# Reshaping a minibinder for trafficking protein particle complex subunit 2-like protein

The surface covered by the binder ran along a target helix and onto the neighbouring strands and loops, mixing hydrophobic side chains with acidic ones. It belonged to trafficking protein particle complex subunit 2-like protein from Ascaridoidea, and a 64-residue minibinder lay against it with two helices.

Target sequence: MAICIALIGRDSSPLFVSVYERELHREFDIHMFLYCSLDIVDEKVDGANRSQELYLGPLIADQKFKSFGYVTNTNVKMVLIAEVGNSTLKDQDVRLIFKRLHNAYYSALSNPFYVPGQVMKSRFLEEVAQEVFVR

Starting binder: NKTRAEKFSEFYIDQVFEREGRGLSPEDEAEVRREFMERLAEMEEYMRDERRRRSGRRSGRRRN

A model of the two together, with the target as the first chain:
Amino acid sequence: MAICIALIGRDSSPLFVSVYERELHREFDIHMFLYCSLDIVDEKVDGANRSQELYLGPLIADQKFKSFGYVTNTNVKMVLIAEVGNSTLKDQDVRLIFKRLHNAYYSALSNPFYVPGQVMKSRFLEEVAQEVFVR
Amino acid sequence: NKTRAEKFSEFYIDQVFEREGRGLSPEDEAEVRREFMERLAEMEEYMRDERRRRSGRRSGRRRN
């Protein structure tokens, strides 16, 4: 089950980070895991053999959490974190979640009052997060 | 210019503040920021040393 989703801008600024409400007692550790996951995103993006695919697959895992990565052509990074042992997420499920996040990100960018690079307060992104955490 | 760690700690504090529905005192905010920054610095040092070990081990073994 997914417990966190995050969007990180090109300058490494967090744009959107949502932690499942039932997991808020672990949010400090979840943020630390997210931070470490971004190093692996950067390694995969900078790799000489990098695929054209936006989905990066699994990033890191420890005894509690595992993360999956996705990066847009404009270098916006997306991370999904799931709990180890209770996860029913298959690779195909994660790919679909990232596609929905990508679409929601573009919808949020369409807001004429949004200033690019700032924190995204978007119903589109919150709706994806709520649906992902429920299932 | 803020570092990545500073950007993450500010984001984390803002989320906690927004969720609590009341402001943290300046002292409490500084404490949370300090703890977050210390933990991130430890993680960055660990990750940097892990990279150096991989590079150094590869180079050193070839010389032996």

Every structure and outcome here was computed, and no affinity was measured. Each design was built from, and compared with, the parent sequence, meaning the leading binder at that point.

## 1. R39→M, L40→V, M47→R

With R39→M, L40→V and M47→R, predicted binding was essentially unchanged, so the parent sequence stayed. In the binder's second helix, M39 still touched target F28 and M32 but lost the salt bridge to target D29. V40 kept leucine's partners, and R47 formed a salt bridge with target D39. The loss and gain may have cancelled.

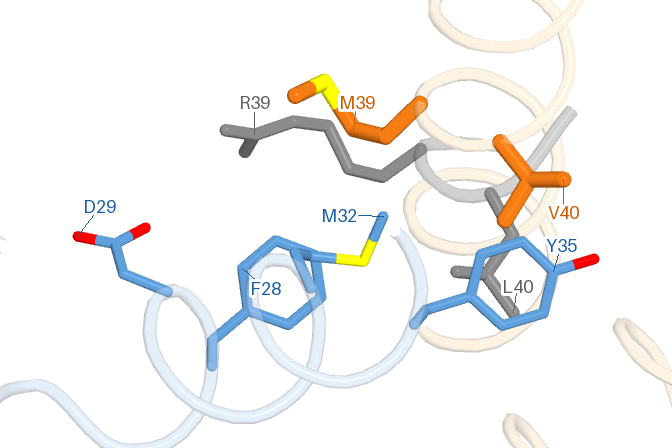
R39→M and L40→V beside target F28, D29, M32 and Y35, with old side chains gray, new ones orange and target residues blue. Dashes in these pictures mark polar contacts in a single prediction; a bond that most other predictions lack is treated as absent in the text.

## 2. F11→Y

The single substitution F11→Y improved predicted binding and gave a new parent sequence. In the binder's first helix, phenylalanine had rested against target P14, F16, V17 and V119. Tyrosine kept those contacts and added a hydrogen bond to the backbone of target V17. That probably explained the gain: the ring still covered the hydrophobic surface while its hydroxyl found a polar partner.

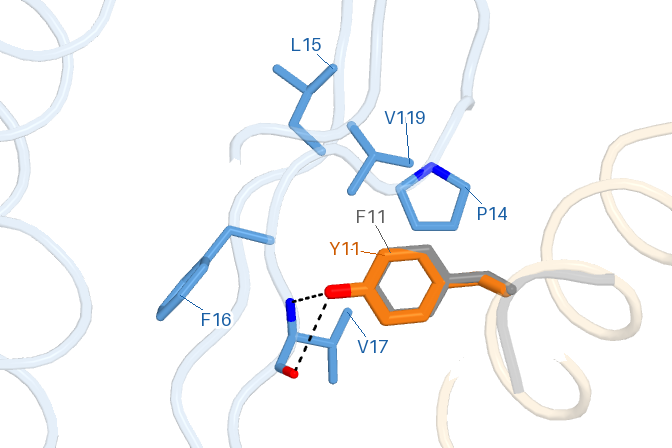
F11→Y among target P14, L15, F16, V17 and V119.

## 3. K7→R, Y11→N, R51→K

The design carrying K7→R, Y11→N and R51→K scored below the parent sequence and was dropped. Binder R7 and K51 preserved the salt bridges to target D11 and D39, respectively. Asparagine at 11, however, reached only target P14, losing the ring's other contacts and its hydrogen bond. This made it the likeliest cause.

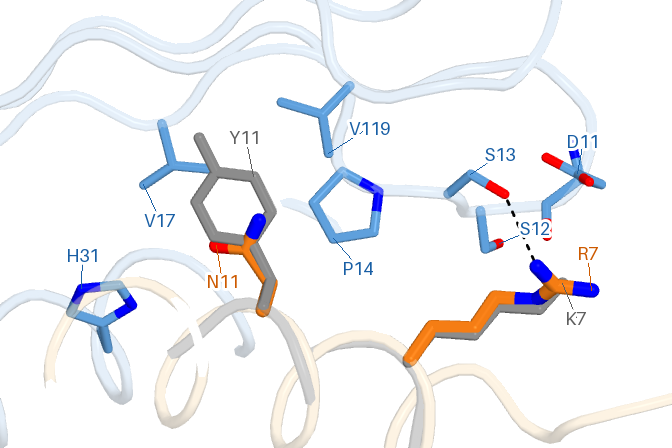
Y11→N and K7→R near target D11, S13, P14, V17 and V119.

## 4. F8→L

Predicted affinity was lower with F8→L alone, so phenylalanine stayed. From the first helix, its ring had nestled among target I8, P14, L34, Y35 and L38, whereas leucine reached only P14 and Y35. The backbone hydrogen bond from binder A5 to target Y35 also disappeared. Hydrophobicity alone seemed insufficient for a pocket that the larger ring filled.

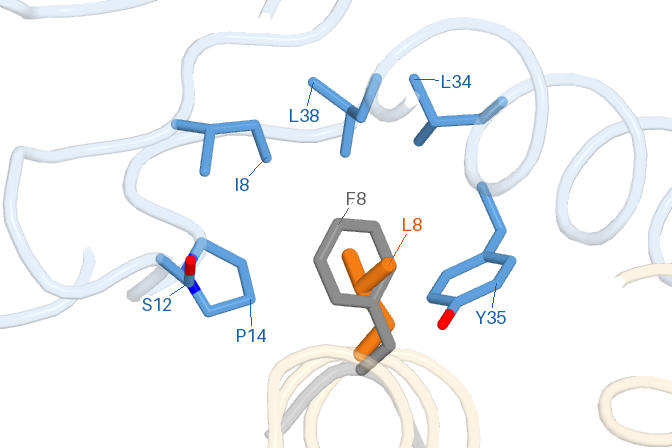
F8→L among target I8, P14, L34, Y35 and L38.

## 5. Y11→H, F36→P, R54→A

Together, Y11→H, F36→P and R54→A sharply reduced predicted binding and were discarded. The model could not place the binder reliably, so I could reason only from the old contacts. The substitutions removed the tyrosine bonded to target V17, a ring against target F28, H31 and M32, and a salt bridge to target E43. Their separate costs were unknown.

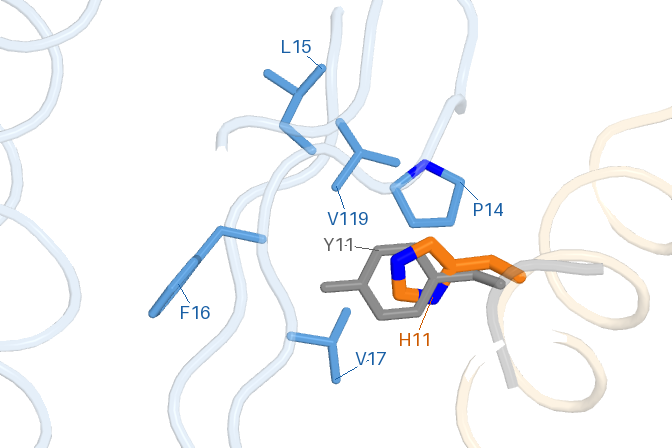
Y11→H with target P14, F16, V17 and V119.

## 6. F36→Q, M43→F, E44→Q

F36→Q, M43→F and E44→Q, all in the second helix, underperformed in silico and were not kept. Binder Q36 only grazed target F28, where phenylalanine had also met H31 and M32. Binder F43 moved from target C36 to F28 and M32, while Q44 lost glutamate's hydrogen bond to target Y35. The new ring apparently did not repay these losses.

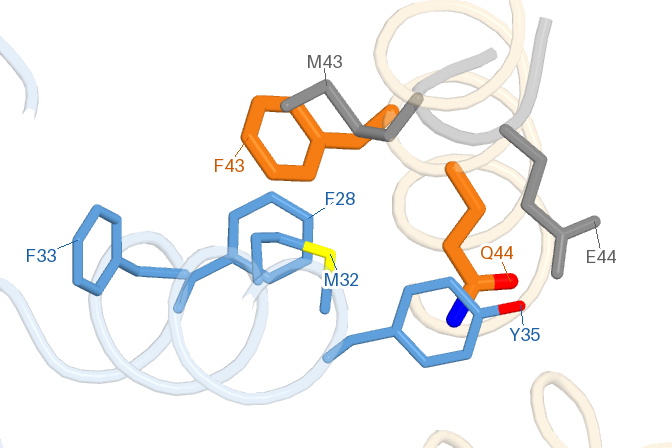
M43→F and E44→Q beside target F28, M32, F33 and Y35, with the old binder laid onto the new pose.

## 7. K7→M, F8→Y, Y12→A

By the model, K7→M, F8→Y and Y12→A made the binder far less likely to bind, and the parent sequence stood. No dependable pose emerged. Methionine could not reproduce lysine's salt bridge to target D11, and alanine removed the ring lying against target E27, F28 and H31. Tyrosine at 8 may also have brought a hydroxyl into a hydrophobic pocket.

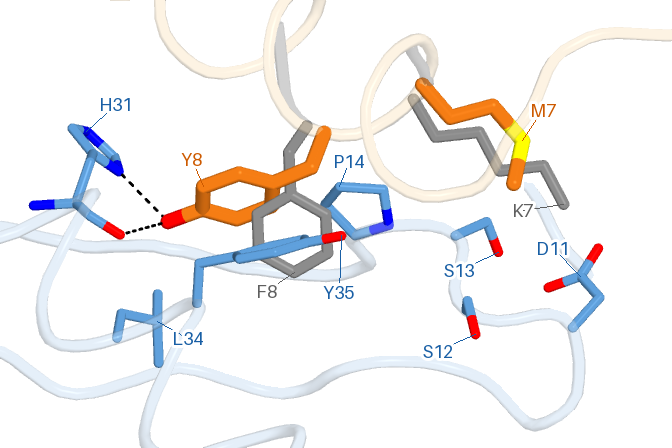
F8→Y and K7→M near target D11, S13, P14, L34 and Y35.

## 8. Y11→I, Q15→L, F36→Y

The combination Y11→I, Q15→L and F36→Y scored far below the parent sequence and was set aside. Its placement was uncertain. Binder Y11 and Q15 had both hydrogen-bonded to the backbone of target V17, which neither aliphatic side chain could do. That was a plausible cost, although the hydroxyl added near target F28 and M32 could also have mattered.

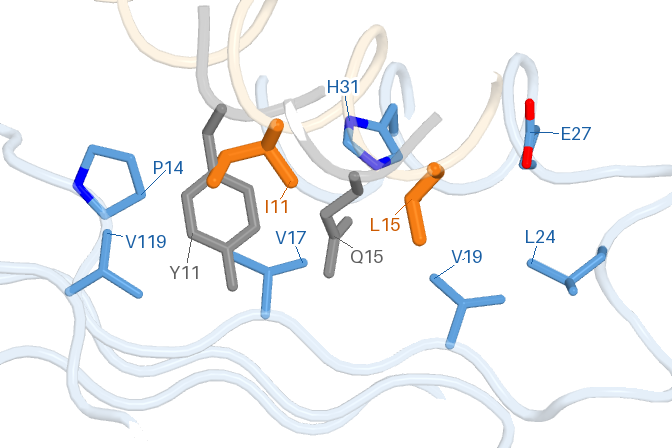
Y11→I and Q15→L near target P14, V17, H31 and V119.

## 9. E44→R, Y46→F, M47→H

With E44→R, Y46→F and M47→H, predicted affinity was higher, and this design became the parent sequence. Binder R44 stayed against target Y35, trading a hydrogen bond there for a salt bridge to target D39. Binder H47 reached target F33, C36, I60 and D62, where methionine had met C36 and D39, and F46 brushed target D62. Better charge matching and broader coverage may both have helped.

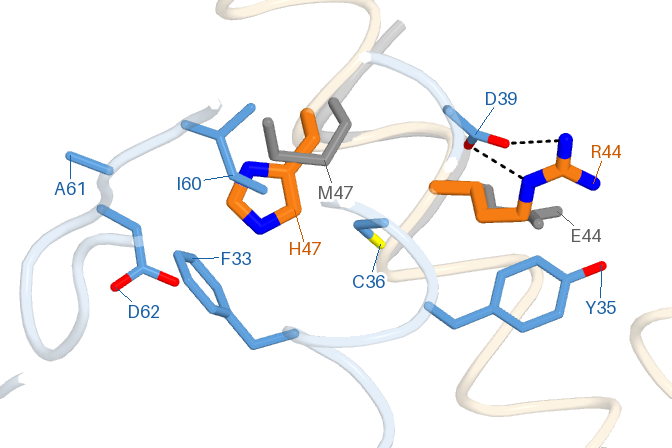
M47→H and E44→R near target F33, Y35, C36, D39, I60 and D62, with the old binder superimposed on the new pose.

## 10. E18→K, F36→W, R44→Q

Predicted binding was greatly reduced by E18→K, F36→W and R44→Q, and none was retained. At binder position 18, a salt bridge to target K121 became an encounter between positive charges. Binder Q44 lost the bridge to target D39. Tryptophan kept target F28 and M32 and added H31, so the electrostatic changes looked the more likely cause.

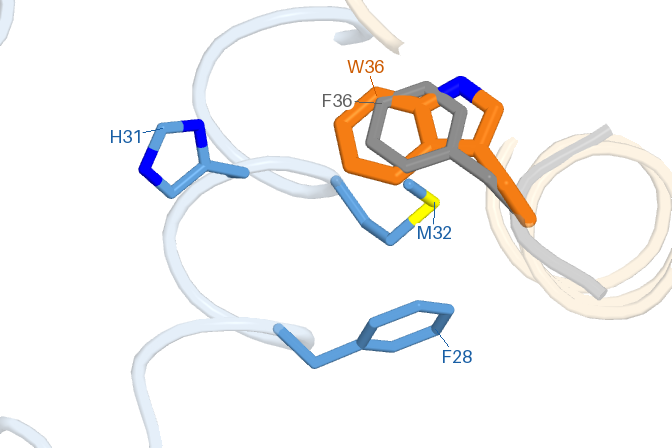
F36→W against target F28, H31 and M32.

## 11. K7→R, F8→Q, R19→Q

The first-helix substitutions K7→R, F8→Q and R19→Q badly underperformed in silico, leaving the parent sequence in place. Binder Q8 touched only target S12 and Y35, vacating most of the pocket. Binder Q19 lost target L24 and the salt bridge to E27. R7 no longer bridged to target D11, though it had in design 3, suggesting that its grip depended on its neighbours.

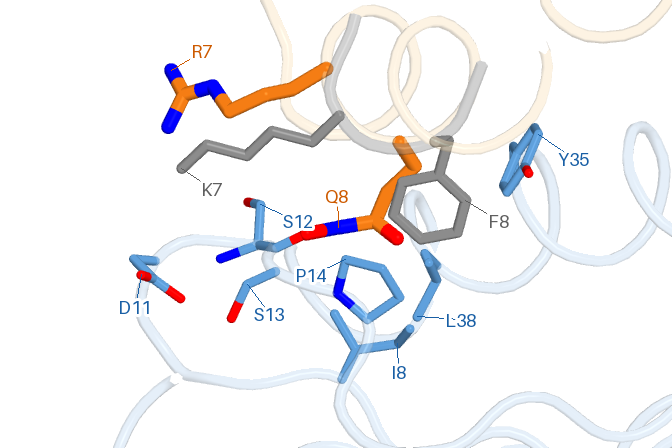
F8→Q and K7→R near target I8, D11, S12, P14, Y35 and L38.

## 12. Y12→F, R19→L, M43→G

Predicted affinity was much lower for Y12→F, R19→L and M43→G, which were abandoned. The model settled on no trustworthy arrangement. The substitutions removed a hydroxyl near target E27 and H31, the charge paired with target E27, and a side chain touching target M32. Glycine might also have loosened the second helix.

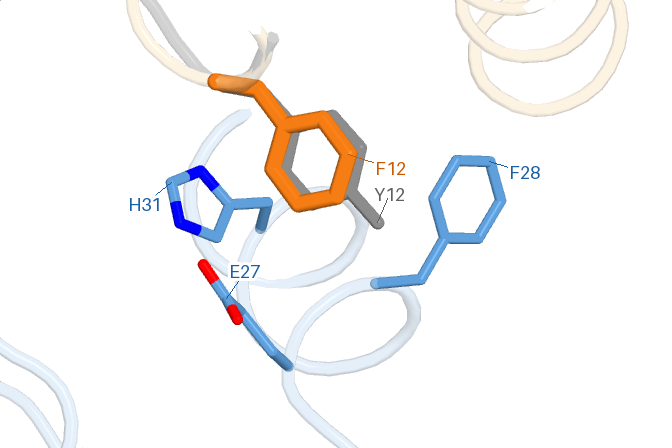
Y12→F beside target E27, F28 and H31.

## 13. F36→N, R39→I, R51→K

F36→N, R39→I and R51→K scored well below the parent sequence, by a wide margin, and were not adopted. Binder N36 and K51 made no lasting contacts, giving up target F28 and M32, and target I40, respectively. Binder I39 kept target F28 but lost M32 and the D29 salt bridge. The second helix seemed to have lost support at several points together.

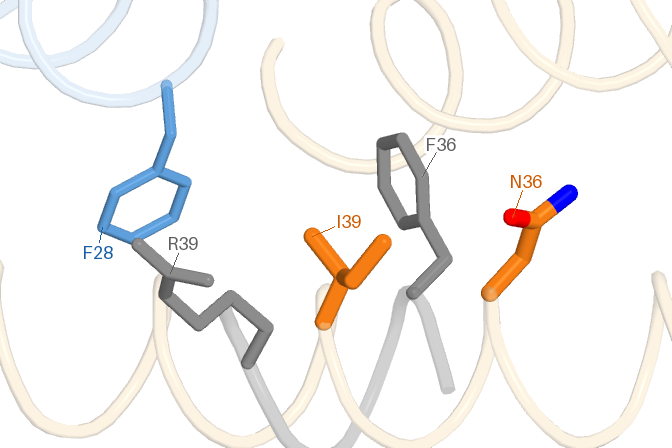
R39→I and F36→N near target F28, with the old binder overlaid on the new pose.

## 14. F8→E, Y12→I, F36→K

After F8→E, Y12→I and F36→K, binding was much less likely by the model, and the parent sequence remained. There was no reliable complex to inspect. The rings at 12 and 36 had both touched target F28, and all the replacements were non-aromatic. A carboxylate facing target I8, L34 and L38 would probably have been especially costly to bury.

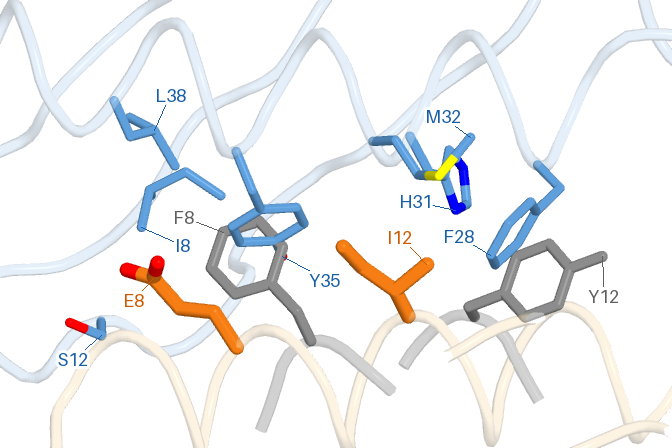
F8→E and Y12→I near target I8, F28, H31, Y35 and L38.

## 15. R4→D, F36→D, R39→Q

R4→D, F36→D and R39→Q strongly reduced predicted binding and went no further. Binder D4 hydrogen-bonded to target S12 but lost arginine's salt bridges to target D39 and D42. Binder D36 exchanged hydrophobic contacts for a hydrogen bond to target H31, and Q39 lost the bridge to target D29. Making the binder more negative likely suited this acidic helix poorly.

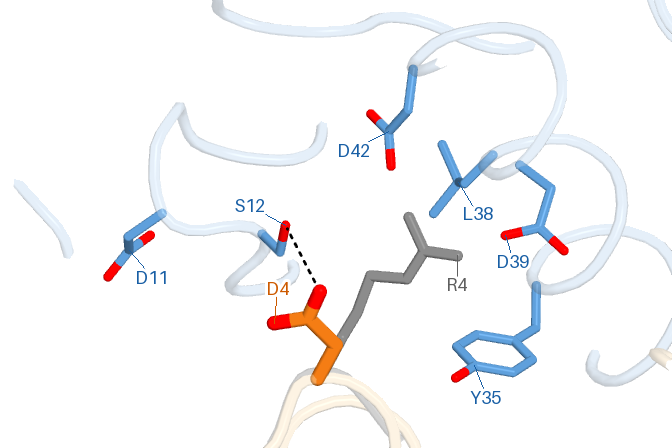
R4→D near target S12, Y35, L38, D39 and D42.

## 16. E20→Q, F46→Y, D49→N

The design with E20→Q, F46→Y and D49→N outperformed the parent sequence in silico and replaced it. The contacts did not explain why. Binder positions 20 and 49 stayed clear of the target, and the restored Y46 skimmed target D62 as phenylalanine had. Removing negative charges may have eased long-range repulsion, but that was conjecture.

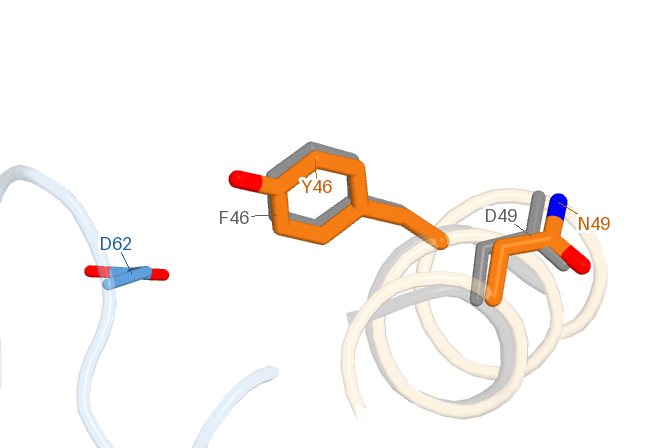
F46→Y and D49→N with target D62.

## 17. R4→F, K7→Y, R51→S

Predicted affinity was far lower with R4→F, K7→Y and R51→S, so they were left behind. The binder's position could not be predicted with confidence. Each substitution removed a positive charge: binder R4 had paired with target D39 and D42, K7 with target D11, and R51 with target E43. Neutral side chains presumably could not replace those attractions.

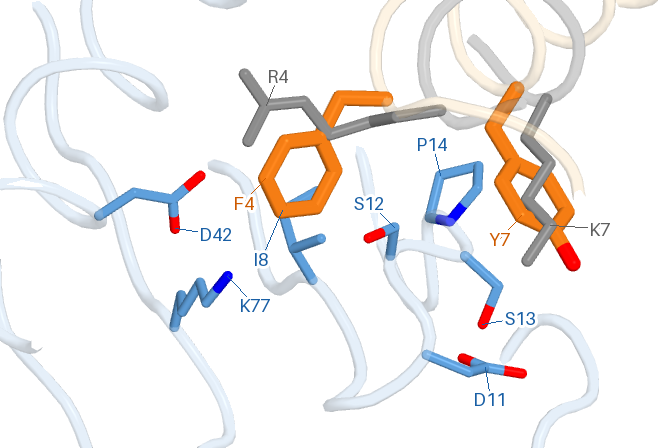
R4→F and K7→Y near target D11, S12, S13 and D42.

## 18. L24→D, M37→P, E50→F

L24→D, M37→P and E50→F improved predicted binding and were kept. Binder D24, in the loop, and P37, in the second helix, made no steady contact, like their predecessors. Binder F50 reached target C36, D39 and I60, where glutamate had been unengaged. Meanwhile, binder F36 left target F28 and M32, and E42 met target F28. The new ring may have helped, but so might a helix reshaped by proline.

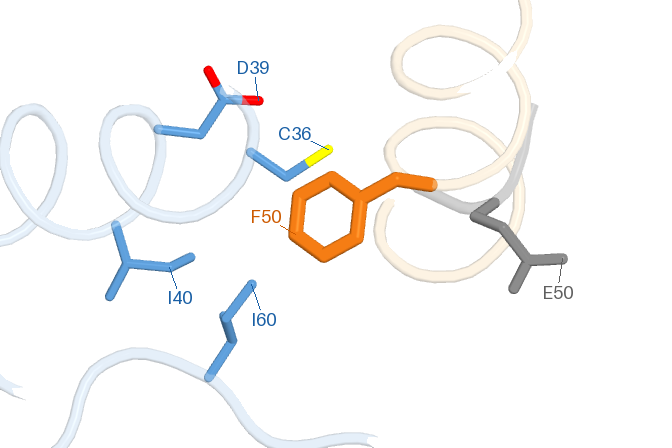
E50→F beside target C36, D39, I40 and I60, with the old binder laid onto the new pose.

## What this target wanted

Design 18 was the best overall, with a confidently modelled interface and much higher predicted affinity than the start. It carried F11→Y, E20→Q, L24→D, M37→P, E44→R, M47→H, D49→N and E50→F.

Final binder: NKTRAEKFSEYYIDQVFERQGRGDSPEDEAEVRREFPERLAEMREYHRNFRRRRSGRRSGRRRN

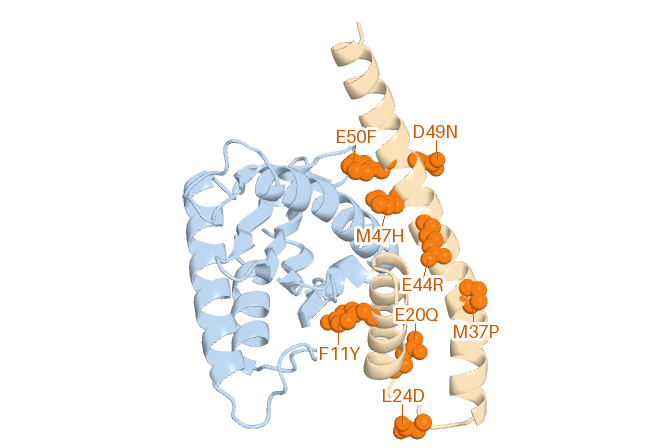
The whole final complex, with the target pale blue, the binder pale orange and side chains that differ from the start as orange spheres.

The predictions favored an aromatic core on the binder's first helix. Single substitutions gave the clearest evidence: phenylalanine over leucine at 8, filling the pocket by target L34 and L38, and tyrosine over phenylalanine at 11, reaching the backbone of target V17. Binder Y12 and Q15 supported that core, though neither was tested alone.

Around it, the predictions favored complementary charges: binder R4 for target D39 and D42, K7 for D11, R19 for E27, and E18 for K121. The second helix ended up using binder M43, Y46, H47 and F50 to cover the surface from target F28 to I60, with binder R54 and R58 meeting target E43. Binder F36 and R44 no longer made steady contact, so their earlier roles seemed to depend on the pose.

The changes to avoid, by these predictions, were smaller or polar replacements for the rings at binder positions 8 and 11, and combinations that stripped salt bridges or brought like charges together.